# Minibinder replacements against cytochrome P450

The target was cytochrome P450.

Target sequence: MICRLLGVPQEDEQRFHGWADTVATAIEPPVGTPEQQEAHWRAIREAHHQLADYLSGLIEQRRRAPREDMISALATDRGADESPMSLPEMLSNLTLLLIAGHETTVNLITNGMLTLLRHPDTLKQLRADPDLVIPLVEELLRFEPPVQLLPERTTLDDIEIAGTTIPQGASLWLVPASGNRDPLRFPEPDRFLPDRPDNQHFGFGTGIHNCIGSPLARLEAQTALAELVRRLDNPRLVEDPPPYRHNAVLRGPRHLPIAFDGLSR

Starting binder: MYLYIVNTNNPFGAPLDEEEIEEIVDDVFPDASEEQRESLRKAFRERNRLIEENPDDDDAGSLPVFVQEPDGSTSPFR

Here is the predicted structure of the unmutated complex.
Amino acid sequence: MICRLLGVPQEDEQRFHGWADTVATAIEPPVGTPEQQEAHWRAIREAHHQLADYLSGLIEQRRRAPREDMISALATDRGADESPMSLPEMLSNLTLLLIAGHETTVNLITNGMLTLLRHPDTLKQLRADPDLVIPLVEELLRFEPPVQLLPERTTLDDIEIAGTTIPQGASLWLVPASGNRDPLRFPEPDRFLPDRPDNQHFGFGTGIHNCIGSPLARLEAQTALAELVRRLDNPRLVEDPPPYRHNAVLRGPRHLPIAFDGLSR
Amino acid sequence: MYLYIVNTNNPFGAPLDEEEIEEIVDDVFPDASEEQRESLRKAFRERNRLIEENPDDDDAGSLPVFVQEPDGSTSPFR
């Protein structure tokens, strides 16, 4: 699926998958001896370089001969009031999509179902009105974001925040999950409100580094949640809380068991 | 009946080999009995078959969701 969306030719898919799978392992810390961990990071860096070289060539091809794919959409001129994305920006965004895209979507669907099962009136609303899934996924991204922390961002300039200067080159950890609960931004921040207005959450980041895969992740979550709620008769939690991994960065149950009485067509 | 959403990193929804299935089962169901593990292995193999037989069906390779029948048998949700 991701290869077709990006515009990767079928003959290149196996090589692309190999590099992408290796790069995607970066989202969780490696385990093992210090030597094993270093070898793991080296493999990630090598795969990342191979992936970047491949995508650079593909981006150049699509600039010359655009197609109906994501790389063409990113590579072409977007109009008089928007600058084309630079090659380093495109490579960074495509790499981030590959690292976080699938795992974020799986956790969004899993967290989404858990939240709906804890809010049965909202689950009934969604079943009765499937179009509610659109604002609902935004509130799910605010209320239970899959990505809790964004580790190790480096400042490119001095940054003035709340009377404090953060110098250029500082290493920062961003906490989108905390920002999503700010009462100055979100009235009643600890309440799950399925059609919350003006929901400018941080579930996919913000600004020029916003996740380029967010339209796909939203569509997949909207489709899956609406379908699960439509198909399952009287769905109920089996275990609350369900079993979790020990992972502070990426939050979601290991699995989510759901009891139900029957399946609708 | 029970439905299980399996929260695993399978970034492209591709068929999984036996080693990958074992790694996922160990990660997602660390406390599963051998009987549960075998049921999950069979469910993942059936998912592989559905992916391979339906190459144009993007849903076949989507999020691993399994249905467990009252007799304990487990199969992909469709």

All structures and outcomes here were computed predictions, and none was tested experimentally.

## Trial 1: p.Val6Leu/p.Leu16Pro/p.Leu50Val/p.Val65Arg

For binding, these replacements presumably made the design inferior to the template, the best design so far. In the binder's first strand, Val6 had grazed target Val106 and Arg254, whereas leucine rested against target His255. Binder Arg65 newly brushed target Leu228, a poor partner for a charge, and positions 16 and 50 stayed off the interface.

Binder Val67 gained target Phe260, but binder Ile5 lost target Met113, Asn9 lost target Glu103, and Asp27 lost its salt bridge to target Arg245. Those losses may have outweighed the gains.

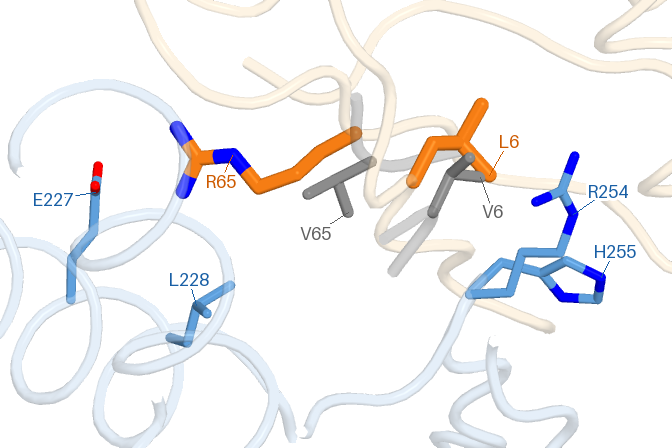
Replacements p.Val6Leu/p.Val65Arg are shown with target Glu227, Leu228, Arg254 and His255, with old side chains gray, new ones orange and target residues blue. Each close-up shows one of several predicted models, with close polar atoms joined by dashes; only those that persist from model to model count as bonds in the text.

## Trial 2: p.Leu3Val/p.Arg78Gln

Under this pair, the predicted interface became neither stronger nor weaker. Shortening binder Leu3 cost side-chain contact with target Ile258, but valine kept the backbone hydrogen bond to it and still touched target Leu232 and Phe260. Binder Gln78, like arginine, bonded to target Arg231 through its backbone. Both replacements were probably tolerated because backbone bonds depend little on the side chain.

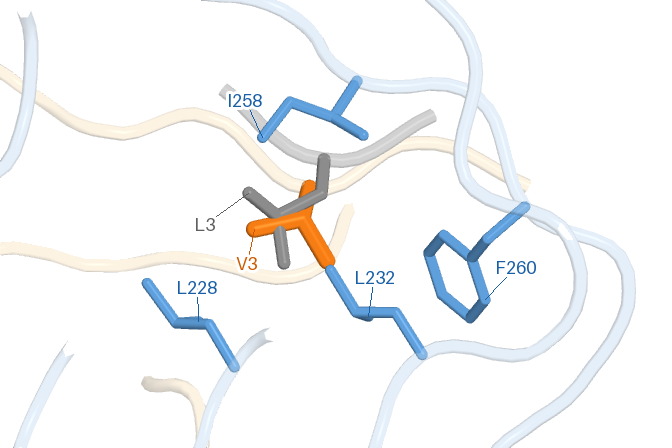
Replacement p.Leu3Val is shown with target Leu228, Leu232, Ile258 and Phe260.

## Trial 3: p.Met1Ile/p.Asn7Leu/p.Asn10Gln/p.Phe29Ile

With these replacements, predicted binding appeared greatly diminished, and the binder could not be placed reliably. Binder Asn7, just beyond the first strand, had hydrogen-bonded to target Asn107, Arg245, Pro253 and Arg254. Leucine has no polar side-chain group for such a network, making it a plausible cause. However, binder Met1, Asn10 and Phe29 had also touched the target, at Phe260, His102 and His255 respectively.

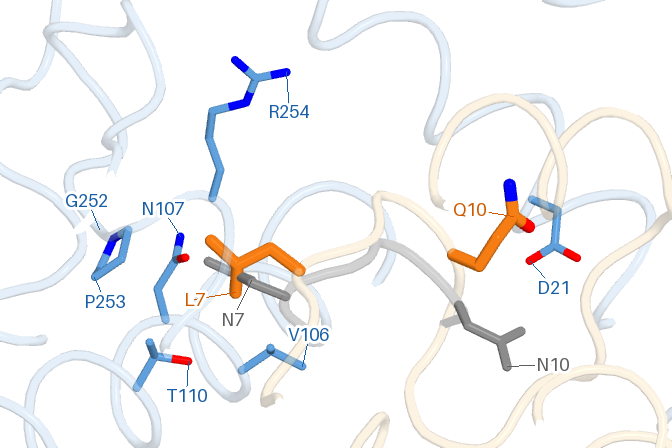
Replacements p.Asn7Leu/p.Asn10Gln are shown with target residues including Val106, Asn107, Pro253 and Arg254.

## Trial 4: p.Phe12Pro/p.Asp17Ser

Against the template, this pair was predicted to be about equivalent. Binder Phe12, in a loop, had lain against target Ile2 and His17, and proline reached neither. Binder position 17 remained out of contact. Binder Asp58 lost its salt bridge to target Arg4, while binder Asn7 engaged target Asn107 more fully and Pro64 met target Val106, perhaps compensating.

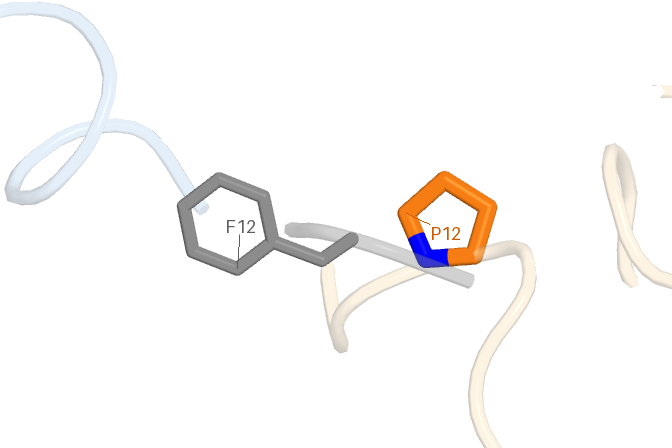
Replacement p.Phe12Pro is shown with the old binder overlaid on the new pose and no target residue close enough to draw.

## Trial 5: p.Tyr2Phe/p.Leu3Tyr/p.Pro11Thr/p.Pro30Gln

As a binder, this variant was presumably far inferior to the template, and no dependable pose emerged. Binder Leu3 had sat among target Leu232, Ile258 and Phe260, a hydrophobic site that had accepted valine but might not fit a large, polar-tipped tyrosine. Binder Tyr2 had covered target Val238 and Ala259, while the prolines had touched target His102 and Arg254. Removing prolines could also have loosened the binder's loops.

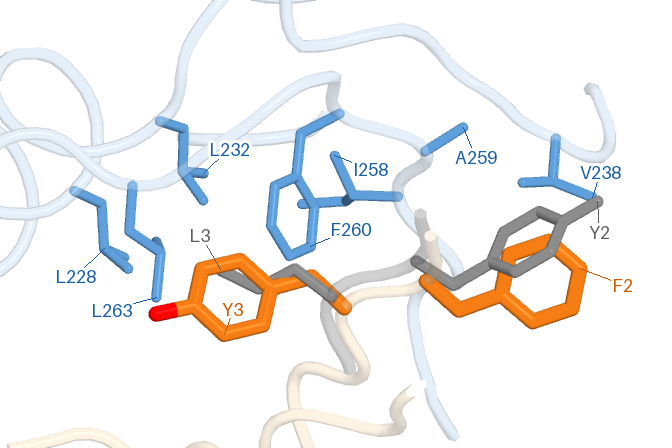
Replacements p.Tyr2Phe/p.Leu3Tyr are shown with target residues including Leu232, Val238, Ile258 and Phe260.

## Trial 6: p.Val6Leu/p.Thr8Asp/p.Phe12Tyr/p.Val67Ile

Under these replacements, the predicted interface became much weaker and the pose uncertain. Binder Val6, Thr8 and Val67 had only skimmed the target, and Phe12 had contacted target Ile2 and His17. Asp8 introduced a charge where threonine had approached target His102, Val106 and Arg245, and Tyr12 added a hydroxyl. Either might have been awkward to bury, but the contacts identified no cause.

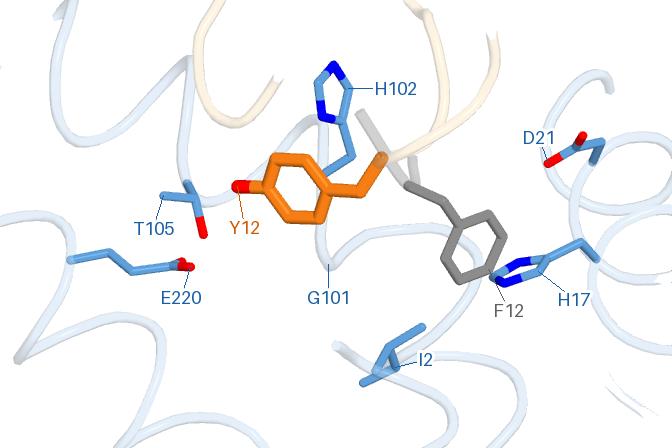
Replacement p.Phe12Tyr is shown with target residues including Ile2, His17, His102 and Glu220.

## Trial 7: p.Asn10Arg/p.Ala60Phe

In the presence of this pair, predicted binding appeared enhanced. Binder Ala60, in a loop, had made no lasting contact, whereas phenylalanine reached Ala224 and Leu228 on a target helix. Binder Arg10 only brushed target His102, losing the backbone hydrogen bond of Asn10. Binder Phe12 exchanged target Ile2 for Thr105 and Glu220, and binder Val28 gained target Arg254.

Covering nonpolar surface with an aromatic ring was a plausible benefit, though neither replacement was tried alone. This design became the template.

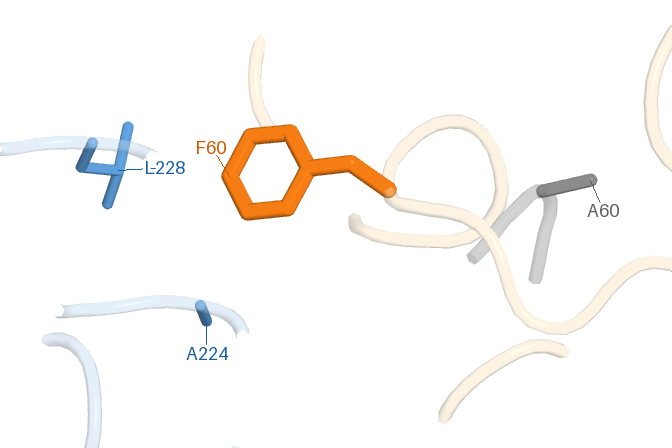
Replacement p.Ala60Phe is shown with target Ala224 and Leu228, with the old binder overlaid on the new pose.

## Trial 8: p.Asn9Gly/p.Asp59Leu

Compared with the template, this pair was predicted to bind more strongly. Binder Asp59 had not engaged the target, but leucine settled against target Glu220, Thr223 and Ala224, beside the patch covered by binder Phe60. Exchanging a carboxylate for a hydrocarbon probably suited this partly acidic, partly nonpolar helix.

Binder Gly9 gave up the asparagine's hydrogen bond to target Asn107 and only grazed target Glu103 and Arg245, while binder Asp27 lost its salt bridge to target Arg254. Both replacements were carried forward.

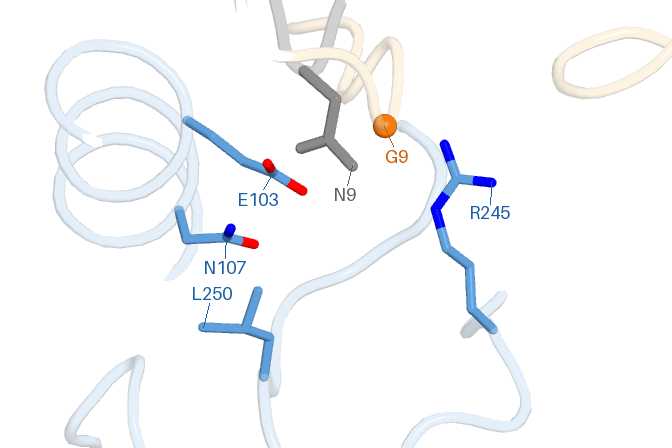
Replacement p.Asn9Gly is shown with target Glu103, Asn107, Arg245 and Leu250.

## Trial 9: p.Asp17Ser/p.Asn54Asp

In terms of binding, this pair presumably left the design on par with the template. Both binder loop positions lacked steady target contacts before and after, so moving a negative charge from one to the other apparently mattered little.

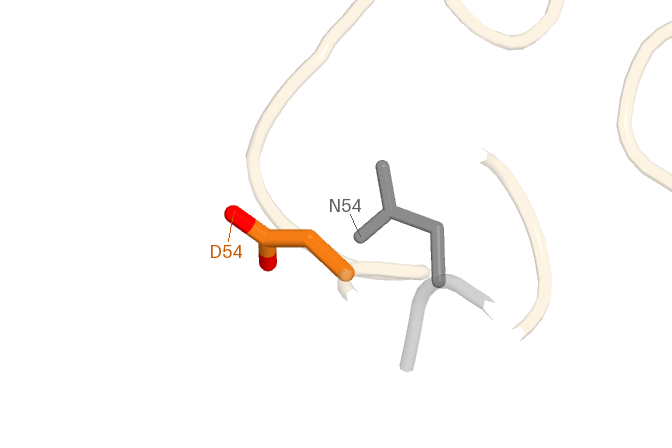
Replacement p.Asn54Asp is shown with no target residue close enough to draw.

## Trial 10: p.Asp27Asn/p.Asn54Val/p.Asp56Leu/p.Leu63Met

With these replacements, the modelled interface became much weaker. Asp27, in the binder's first helix, had formed a salt bridge with target Arg245, but neutral asparagine merely brushed target Arg254. Binder Val54 grazed target Arg4, Leu56 rested on target Met1 and Arg4, and Met63 kept the leucine's contact with target Ile109.

Binder Pro64 lost target Val106, and binder Glu20 came near the like-charged target Asp21. Poorer charge pairing may have contributed, and the added hydrophobic contact did not make up the loss.

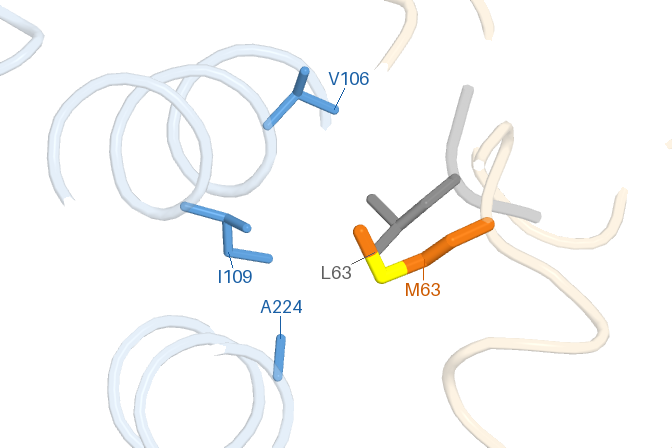
Replacement p.Leu63Met is shown with target Val106, Ile109 and Ala224.

## Trial 11: p.Ile5Tyr/p.Pro11Tyr/p.Leu59Tyr/p.Pro64Leu

Given these replacements, predicted binding appeared sharply diminished. Binder Ile5 had fitted against target Thr110, Met113 and Leu256. Tyrosine kept the backbone bond to Leu256 and contact with Thr110, but otherwise turned to target Val106 and Ile109. Binder Tyr59 lost target Ala224, and Leu64 lost the proline's contact with target Val106.

Binder Tyr11 did reach target Gly101 and His102, where proline had no steady contact in this template. Overall, the larger side chains seemed to fit less well.

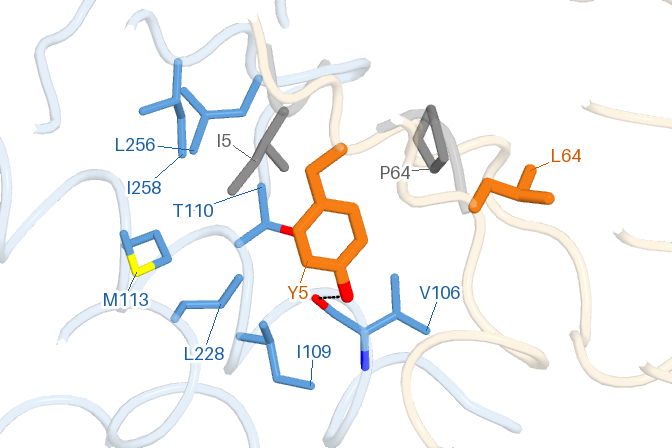
Replacements p.Ile5Tyr/p.Pro64Leu are shown with target residues including Val106, Thr110, Met113 and Leu256.

## Trial 12: p.Val6Leu/p.Phe77Ile

Relative to the template, this pair was predicted to be weaker. Phe77, near the binder's C-terminus, had spanned target Leu228, Arg231 and Leu263, while the smaller isoleucine reached only Leu263. Binder Leu6 made the same faint contacts as valine. Binder Val28 also stopped resting on target His255, and Leu63 on target Ile109. Losing the ring was the clearer explanation, although every variant carrying Leu6 had fared worse.

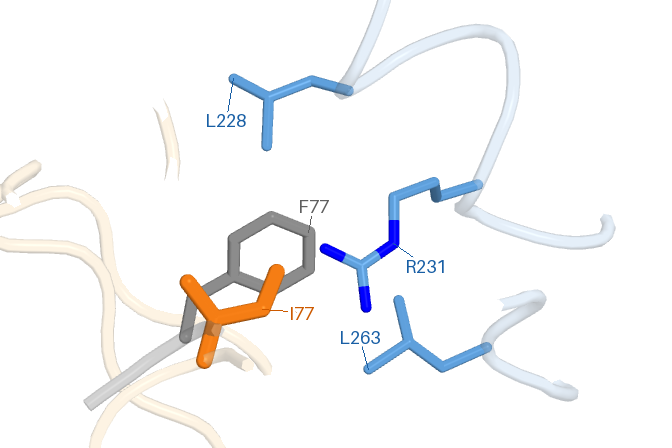
Replacement p.Phe77Ile is shown with target Leu228, Arg231 and Leu263.

## Trial 13: p.Leu16Met/p.Leu40Met/p.Asn54Asp/p.Asp57Ser

For binding, these replacements presumably made the design superior to the template. None of the new residues touched the target steadily, and of the old ones only binder Asp57 had grazed it, at Arg4. Elsewhere, binder Asp27 regained its salt bridge to target Arg254 and Asp56 settled against target Arg4, while Val28 stopped resting on target His255. The benefit was probably indirect and could not be assigned to any single replacement. This design became the template.

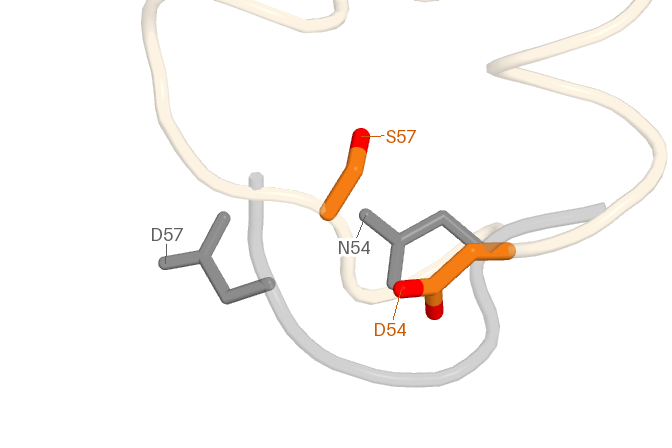
Replacements p.Asn54Asp/p.Asp57Ser are shown with the old binder overlaid on the new pose and no target residue close enough to draw.

## Trial 14: p.Phe44Val/p.Arg47Tyr

Under this pair, the predicted interface became weaker. Both positions lay in the binder's second helix, without target contact before or after. Even so, binder Leu3 lost target Leu228, Tyr4 lost target His255 and Phe12 lost target Thr105, while binder Asp27 and Val28 gained contact with His255. Shrinking Phe44 might have disturbed the fold supporting the interface.

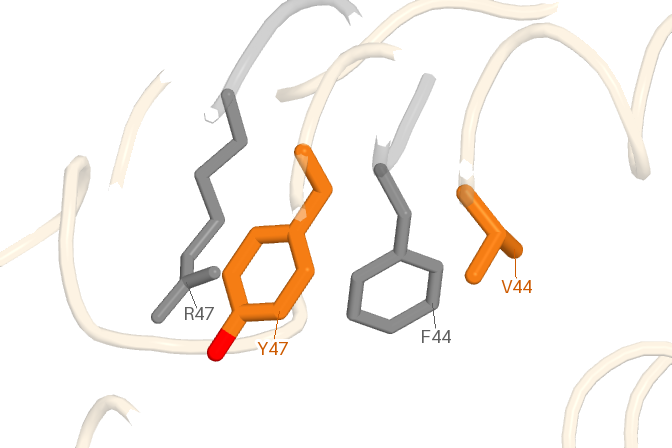
Replacements p.Phe44Val/p.Arg47Tyr are shown with no target residue close enough to draw.

## Trial 15: p.Tyr4His/p.Val6Phe/p.Ala14Arg/p.Phe60Arg

In the presence of these replacements, predicted binding appeared essentially unaffected, although the pose shifted. Binder Arg60 abandoned the ring's contacts with target Ala224, Glu227 and Leu228, and Arg14 lost the alanine's contact with target His17. Binder His4 gave up target Pro257 but hydrogen-bonded to target His255, which binder Phe6 and Val28 now also rested against. These gains may have offset the losses, so Phe60 was not indispensable in this setting.

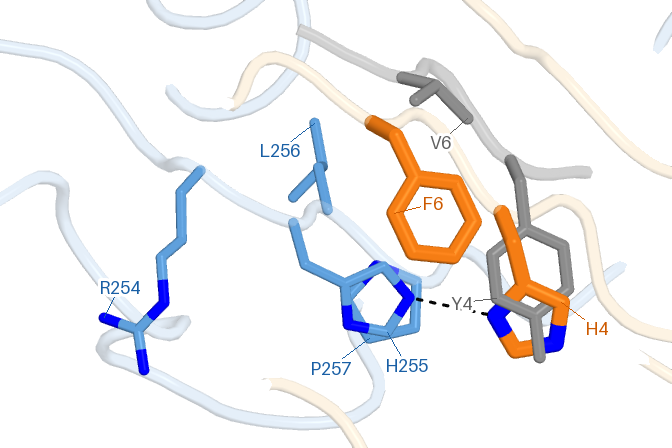
Replacements p.Tyr4His/p.Val6Phe are shown with target Arg254, His255, Leu256 and Pro257.

## Trial 16: p.Asp17Ser/p.Thr74Ile

Against the template, this pair was predicted to be weaker. Neither binder position touched the target before or after. Binder Pro30 lost target Arg254 and Asp56 lost target Arg4, while Val28 gained target His255. Ser17 had appeared in neutral trials on earlier templates, which cast suspicion on Ile74 in the binder's third strand, but the contacts offered no direct explanation.

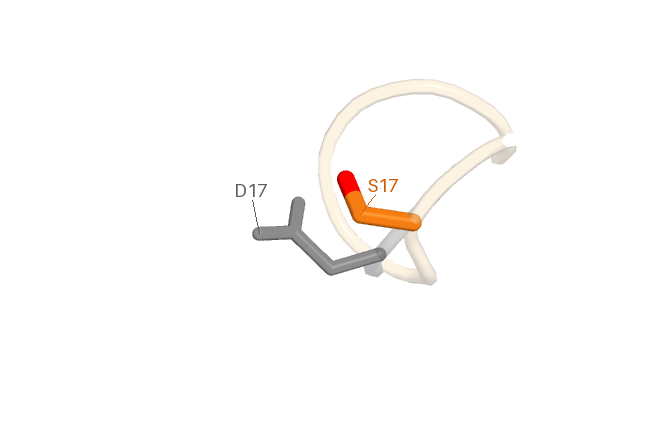
Replacement p.Asp17Ser is shown with no target residue close enough to draw.

## Trial 17: p.Leu59Gly/p.Phe60Arg

As a binder, this variant was presumably inferior to the template. Binder Leu59 had touched target Met1, Glu220, Thr223 and Ala224, and Phe60 had covered target Ala224, Glu227 and Leu228. Neither glycine nor arginine held any of these contacts, and binder Asp56 no longer rested on target Arg4. Unlike trial 15, this removed both hydrophobic side chains with no compensating contacts, which probably explained the decline.

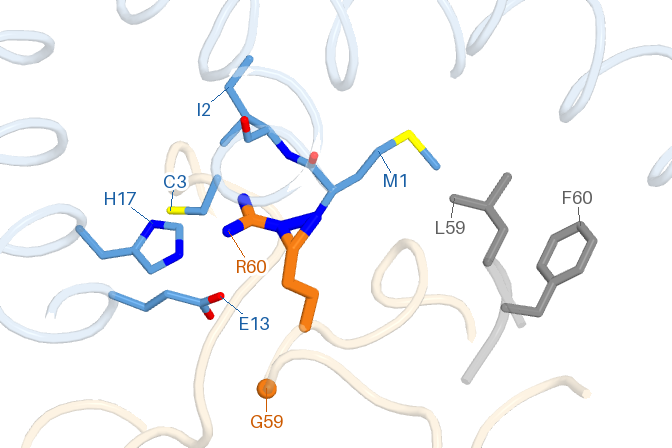
Replacements p.Leu59Gly/p.Phe60Arg are shown with target Met1, Ile2, Cys3, Glu13 and His17, with the old binder overlaid on the new pose.

## The final design and the target's preferences

The best design came from trial 13 and carried p.Asn9Gly/p.Asn10Arg/p.Leu16Met/p.Leu40Met/p.Asn54Asp/p.Asp57Ser/p.Asp59Leu/p.Ala60Phe. It was predicted to bind far better than the starting binder, with a confidently modelled interface.

Final binder: MYLYIVNTGRPFGAPMDEEEIEEIVDDVFPDASEEQRESMRKAFRERNRLIEEDPDSDLFGSLPVFVQEPDGSTSPFR

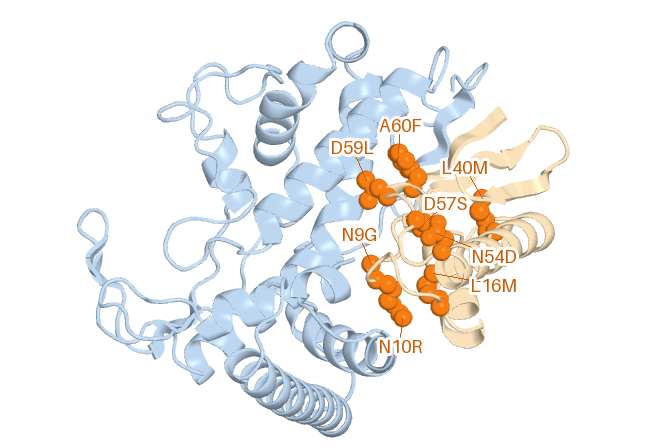
The final complex is shown with the target pale blue, the binder pale orange and side chains differing from the start as orange spheres.

The predictions favored a binder strand paired through its backbone with target Leu256, Ile258 and Phe260, with compact aliphatic side chains at binder positions 3 and 5. They favored keeping binder Asn7 to hydrogen-bond around target Asn107, and an acidic residue at binder 27 for target Arg245 and Arg254. Along the target helix from Glu220 to Arg231, they favored hydrophobic cover from binder Leu59, Phe60 and Phe77.

Tyrosine at binder 3 or 5, leucine at 6 or 7, neutralizing Asp27, shrinking Phe77, and stripping both 59 and 60 all appeared in designs predicted to be weaker. Each came with other replacements, so these were cautions rather than isolated effects. The predictions also favored care away from the interface, where replacements accompanied both gains and losses.